The target was a winged helix-turn-helix domain-containing protein from Pseudomonadota.

Target sequence: MTARLRYQVRIMLDDKIALGPGKASLLEAIGRHGSISAAAREMGMSYTRAWALVDAMNRCFRQPLVLTVTGGKRGGGAEVSEAGYEVLRQYRAMEAAADGALEGLFDAMRPSLRDRPDLPEESSR

Starting binder sequence: MSESEREARRRELKAEADAYKAQDAARVLRVRELKASGNPDKEEMRRLYEEGEVIIGRIYDIYFQLGPEMFEKAKELDVKKELIKRIYEEVMQ

Predicted starting complex, target first:
């Protein structure tokens, strides 16, 4: 197995997380389903948690990222706004830029890492 | 959209939610009957549970469309959903 770099980009507005990996993924799922309930099911979260995340995002941005719509098309009553797609694009661009900037720095550290952690043996009793 | 049209739309959404709630109430009664049975039909229980996920999802999505005042009702619905999930799991063991 090879070591890998893991980090998260979180955009803060005061003490609130305006956008992070979970909220970005929820936006994408809402865009695919047209429904907060279906997006929550896909992501394995409760509906009210998904609703709270949508509410928090909409409170942090000048334009709402998730809109209510008449429910006849997909039956779910939600869509990602034009602003929501632009914010999502910008967020993923931030992640891509950070990946690029960190790649060489992490590669330089890689020779110092073991192939796997040095762990106590269970059989040593 | 005029104020009158928004109020008419809200009435339509509430009526739609009430219809789904009535449909779900009938489903919940059948789920409880199956749990009380000494030999519940597991295929019927699975079908009822899957139907409930769709119906409840539509109620949730209507609550979102109605506005933030419906959040407390959504939390109450979460509690009911979890209780039915536990019944389902007990029957399907």
């Amino acid at each position: 197995m090879t070591a890998r770099l893991r980090y998260q980009v979180r955009i803060m507005l005061d003490d609130k997380i305006a956008l992070g990996p979970g909220k970005a993924s929820l936006l994408e799922a809402i865009g695919r389903h047209g429904s907060i309930s279906a997006a929550a099911r896909e992501m394995g979260m409760s509906y009210t948690r998904a609703w709270a995340l949508v509410d928090a995002m909409n409170r942090c941005f000048r334009q709402p990222l998730v809109l209510t719509v008449t429910g006849g098309k997909r039956g779910g009553g939600a869509e990602v706004s034009e602003a929501g797609y632009e914010v999502l694009r910008q967020y993923r661009a931030m992640e891509a830029a950070a990946d690029g900037a960190l790649e060489g720095l992490f590669d330089a550290m890689r020779p110092s890492l073991r192939d796997r952690p040095d762990l106590p043996e269970e059989s040593s009793r | 959209m005029s104020e009158s049209e928004r109020e008419a739309r809200r009435r339509e959404l509430k009526a739609e939610a009430d219809a789904y709630k009535a449909q779900d109430a009938a489903r919940v009664l059948r789920v409880r009957e199956l749990k009380a049975s000494g030999n519940p039909d597991k295929e019927e229980m699975r079908r009822l549970y899957e139907e409930g996920e769709v119906i409840i999802g539509r109620i949730y999505d209507i609550y979102f469309q109605l506005g933030p005042e419906m959040f407390e009702k959504a939390k109450e619905l979460d509690v009911k959903k979890e209780l039915i999930k536990r019944i389902y799991e007990e029957v399907m063991q």

All structures and binding effects described here were computed, and none were measured.

The first design put methionine in place of the binder's Phe64 and tyrosine in place of Gly67. Phe64, on the second helix, had packed against target Ile36, Trp51, Val54 and Thr68, while Gly67, in a loop, only grazed Trp51. When introduced into this binder, the pair was predicted to impair binding severely. No reliable pose emerged, so contacts could not show which edit was responsible.

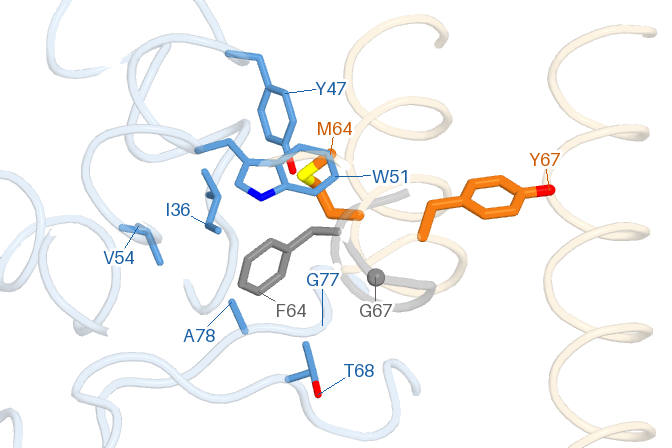
Methionine in place of Phe64 and tyrosine in place of Gly67, overlaid on the parent's pose near target Ile36 and Trp51, with old side chains gray, new ones orange and target residues blue. In every panel, a dashed line is a polar contact in that particular model; only those that persist from model to model count as bonds in the text.

The next design carried only methionine in place of Phe64, the ring lying against target Ile36 and Trp51. Its computed effect was a probable large impairment, again without a trustworthy pose. This edit was therefore damaging by itself, perhaps because a flexible chain could not replace a broad, rigid ring.

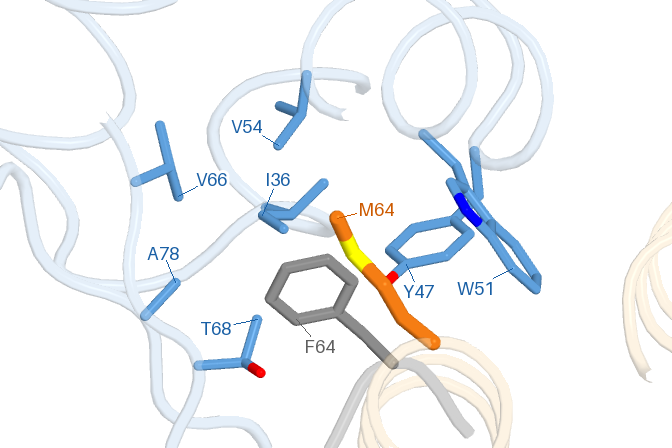
Methionine in place of Phe64, near target Ile36, Trp51, Val54 and Thr68.

Glutamate in place of the binder's Val54, a second-helix residue with no steady target contact, came with tyrosine in place of Phe64 at the Ile36 and Trp51 patch. Compared with the starting binder, this design showed a predicted gain in affinity, and it became the parent sequence. Glu54 formed a salt bridge with target Arg41. Tyr64 kept the packing on Ile36, Trp51 and Thr68, trading target Val54 for Ala78. The charge pair was a plausible benefit, though the edits were not separated here.

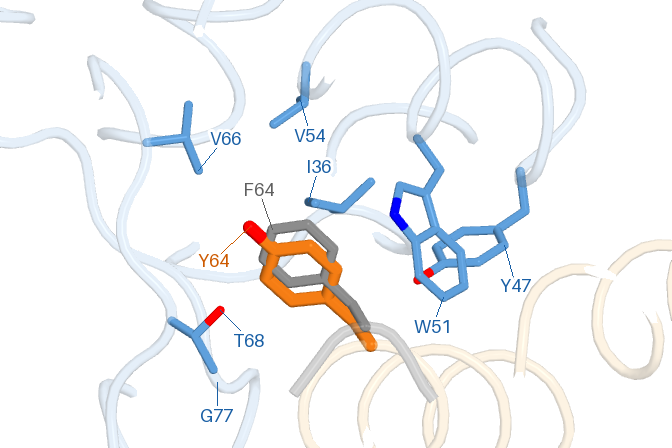
Tyrosine in place of Phe64, near target Ile36, Trp51 and Thr68.

Phenylalanine in place of Tyr60 changed a second-helix residue that had packed on target Ser37 and Tyr47, with a backbone hydrogen bond to the latter. Put simply, the edit was expected to make the binder stick more tightly, and it was carried forward. Phe60 lost that bond but added packing on Ile36 and Trp51, while binder Ile56 and Asp78 gained contacts with Tyr47. Without its hydroxyl, the ring probably settled better among nonpolar side chains.

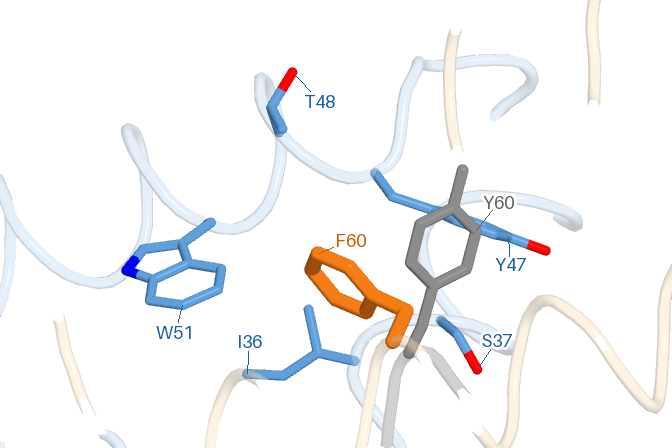
Phenylalanine in place of Tyr60, among target Ile36, Ser37, Tyr47 and Trp51.

Isoleucine in place of Glu53 was then paired with tyrosine in place of Phe60. Glu53, also on the second helix, had packed on target Arg41 and made backbone hydrogen bonds with Arg41 and Tyr47, while Phe60 lay against Ile36, Ser37, Tyr47 and Trp51. Together, the edits were predicted to impair binding greatly, and no dependable pose was found. The previous parent had docked with Tyr60, so isoleucine, a branched, nonpolar residue beside a charged one, probably contributed.

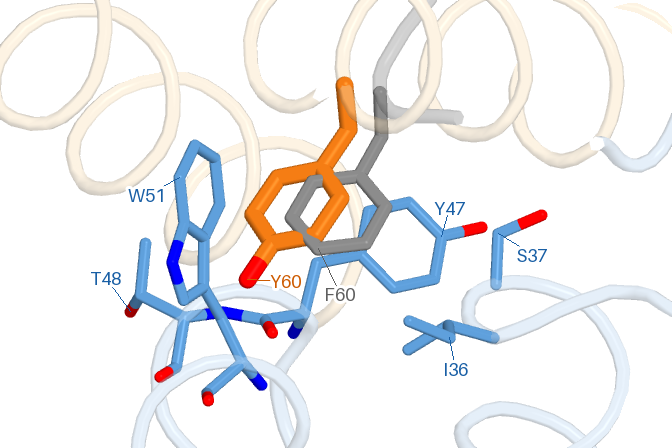
Tyrosine in place of Phe60, overlaid on the parent's pose near target Ile36, Tyr47 and Trp51.

Another design had isoleucine in place of Tyr64, which packed on target Ile36 and Trp51, and arginine in place of Lys75, which packed on Thr48 from the third helix. The modelled result was a probable impairment. Ile64 kept both partners, but Arg75 scarcely reached Thr48. Either the missing ring or the weakened Thr48 contact could have accounted for the loss.

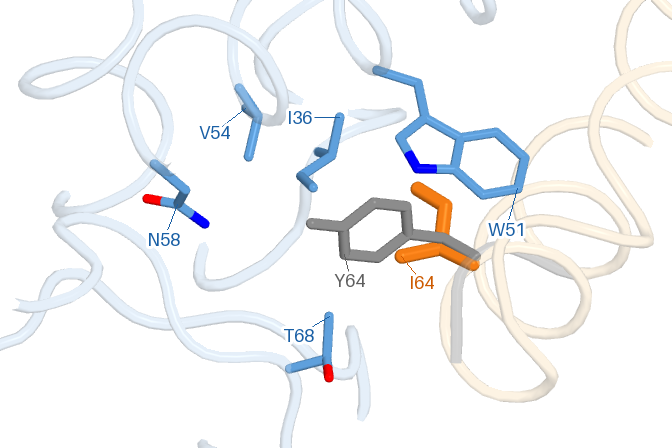
Isoleucine in place of Tyr64, near target Ile36 and Trp51.

Phenylalanine in place of Tyr64 restored the original ring beside target Ile36 and Trp51. In comparison to the parent sequence, this binder showed essentially no change in predicted affinity, and tyrosine stayed. Phe64 packed on both residues and on target Val54. The hydroxyl seemed dispensable, which suggested that the binder's Glu54 had supplied the earlier gain.

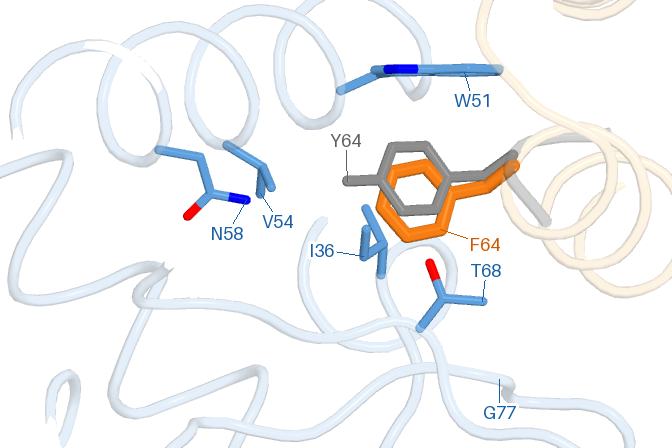
Phenylalanine in place of Tyr64, near target Ile36, Trp51 and Val54.

Alanine in place of Gly57 accompanied tyrosine in place of Phe71. Gly57, on the second helix, had made a backbone hydrogen bond to target Ser37, and Phe71, on the third, had packed on Thr48 and Trp51. Simply put, the binder was expected to stick about as before, and neither edit was kept. Those contacts survived and Tyr71 added a hydrogen bond to the Thr48 backbone, but binder Glu53 lost hold of Arg41, possibly offsetting it.

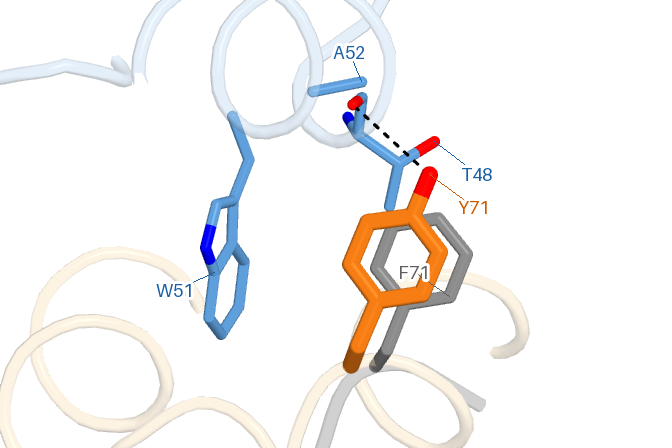
Tyrosine in place of Phe71, near target Thr48 and Trp51.

The following design used aspartate in place of Glu53, beside target Arg41 and Tyr47, and asparagine in place of Asp61, which hydrogen-bonded to Ser35 and Ser37 from the second helix. These edits had no clear predicted effect on binding and were not retained. Both new residues reproduced the old contacts, suggesting that the serines needed a hydrogen-bonding partner more than a negative charge.

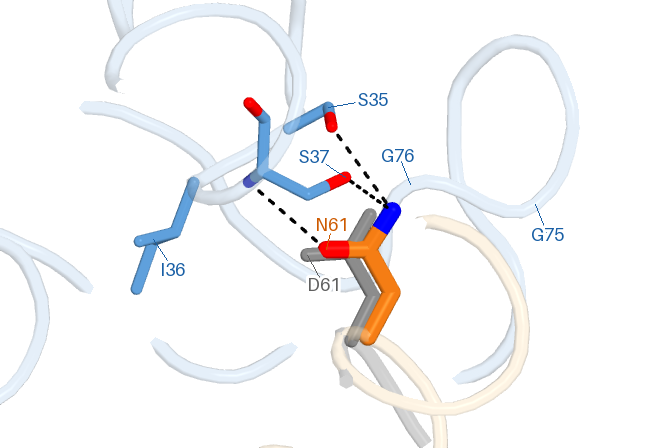
Asparagine in place of Asp61, near target Ser35 and Ser37.

Phenylalanine in place of Gly57, whose backbone bonded to target Ser37, came with threonine in place of Lys75, which rested on Thr48. The prediction was a probable impairment. Phe57 added packing on Ser37 and Arg41, but binder Glu53 lost Arg41, Ile56 lost Tyr47, and Thr75 hardly met Thr48. The bulky ring may have displaced its neighbours, although the shorter side chain at 75 could also have mattered.

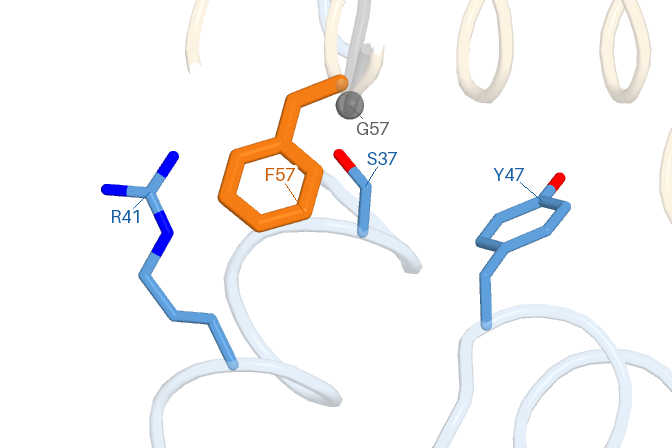
Phenylalanine in place of Gly57, near target Ser37, Arg41 and Tyr47.

Glutamate in place of Tyr64 put a charge where the ring had met target Ile36 and Trp51. Relative to the parent sequence, the design showed a large loss of predicted affinity. Glu64 left Trp51 and hydrogen-bonded to the backbone of Ile36 and Ser37, while the binder's Glu54 lost its salt bridge to Arg41. The new bonds apparently could not repay the lost aromatic packing and the cost of burying a carboxylate.

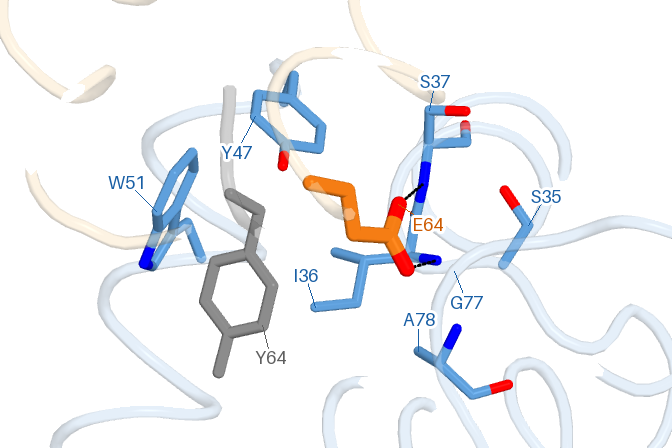
Glutamate in place of Tyr64, near target Ser35, Ile36, Ser37 and Trp51.

Next came lysine in place of Glu53, next to target Arg41 and Tyr47, with valine in place of Pro68, a third-helix residue that merely brushed Trp51. In plain terms, the binder was predicted to stick much as before, and the parent stood. Lys53 kept only the backbone bond to Arg41, and Val68 remained peripheral. Tolerance of a charge reversal suggested that negative charge at 53 was not essential.

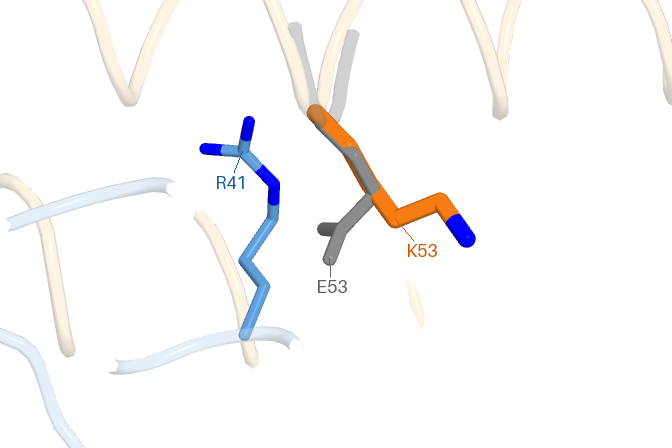
Lysine in place of Glu53, beside target Arg41.

Arginine in place of Tyr64 and glycine in place of Phe71 altered rings that both packed on target Trp51. When introduced together, they were predicted to impair binding severely. Arg64 still touched Ile36 and Trp51 and formed a salt bridge with target Asp55, but Gly71 made no steady contact. The charge pair probably could not compensate for removing both rings, and glycine may also have loosened the helix.

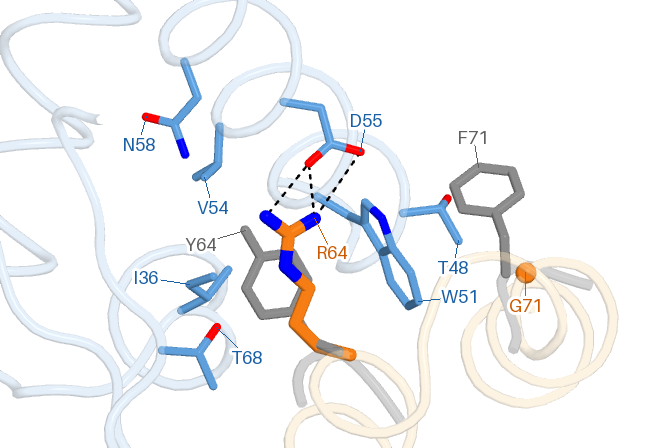
Arginine in place of Tyr64 and glycine in place of Phe71, near target Thr48, Trp51 and Asp55.

Phenylalanine in place of Ile56, which packed on target Tyr47 from the second helix, was combined with isoleucine in place of Tyr64, at Ile36 and Trp51. The computed outcome was a probable impairment. Both positions kept their partners, but the binder's Glu54 salt bridge to Arg41 disappeared. Both designs with Ile64 had fallen behind, consistent with a preference for a ring, though neither isolated that edit.

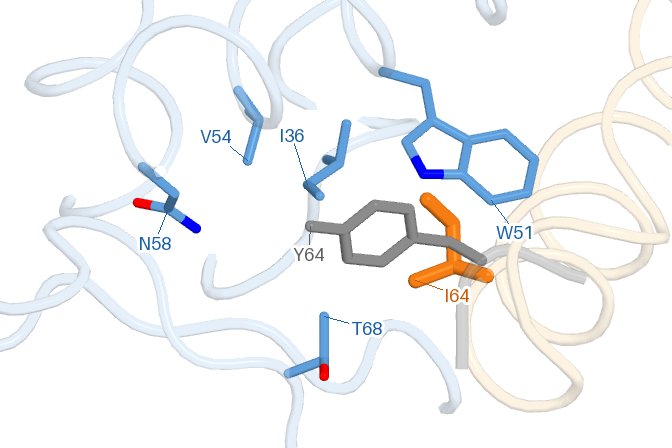
Isoleucine in place of Tyr64, near target Ile36, Trp51 and Thr68.

Isoleucine in place of Gln65 came with arginine in place of Lys81. Gln65, on the second helix, had packed on target Thr68 and Gly77, and Lys81, on the third, on Tyr47. Against the parent sequence, this binder showed a gain in predicted affinity, and both edits were carried forward. Ile65 packed on Thr68 and Thr70, and Arg81 stayed on Tyr47. Isoleucine may have suited the threonine methyl groups, or arginine's flat end the tyrosine ring, but neither was tested alone.

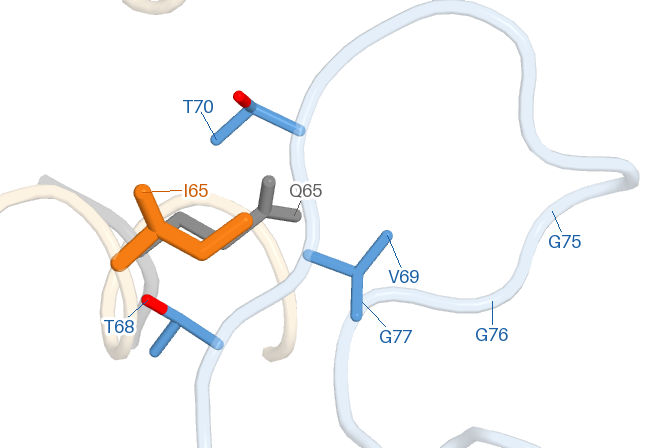
Isoleucine in place of Gln65, near target Thr68, Thr70 and Gly77.

On that parent, tyrosine in place of Glu53, beside target Arg41 and Tyr47, was paired with glutamate in place of Tyr64, which lay on Ile36, Trp51 and Thr68. Put simply, the binder was expected to stick far less tightly. No credible pose was obtained. Glu64 had already been costly alone, so little could be concluded about Tyr53.

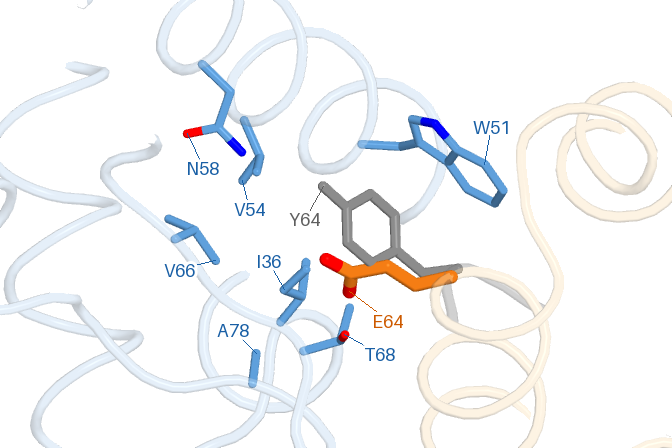
Glutamate in place of Tyr64, overlaid on the parent's pose near target Ile36, Trp51 and Thr68.

The best design overall carried Glu54, Phe60, Tyr64, Ile65 and Arg81. It was predicted to bind far better than the starting binder, with a confidently modelled interface.

Final binder sequence: MSESEREARRRELKAEADAYKAQDAARVLRVRELKASGNPDKEEMRRLYEEGEEIIGRIFDIYYILGPEMFEKAKELDVKRELIKRIYEEVMQ

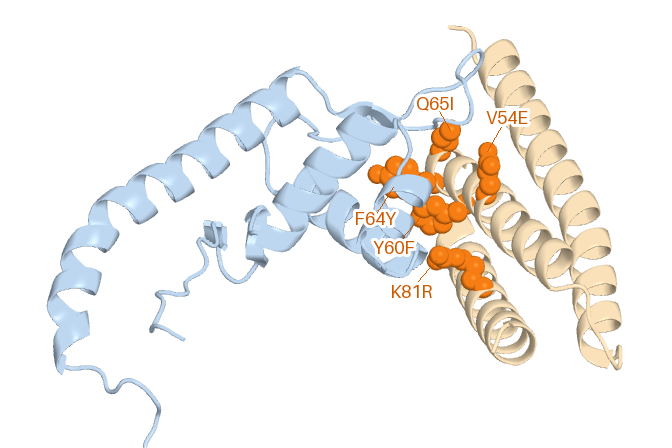
The whole final complex, with the target pale blue, the binder pale orange and side chains that differ from the start as orange spheres.

The predictions favored aromatic rings around target Ile36 and Trp51: phenylalanine over tyrosine at binder position 60, and either ring at 64 and, apparently, 71. Around this core, they favored a small residue at 57 and aspartate or asparagine at 61 for the target's serines. The best design also held Ile56 and Arg81 against target Tyr47, Lys75 and the hydrogen-bonding Asp78 against Thr48, and Ile65 against Thr68 and Thr70. Glutamate at 54 appeared useful, although its salt bridge to Arg41 was not among the final model's contacts.

The clearest thing to avoid was a non-aromatic residue at binder position 64, even one that made new polar bonds. Designs with isoleucine at 53, a bulky residue at 57, glycine at 71 or a replacement for Lys75 were also disfavored, though each carried a second edit.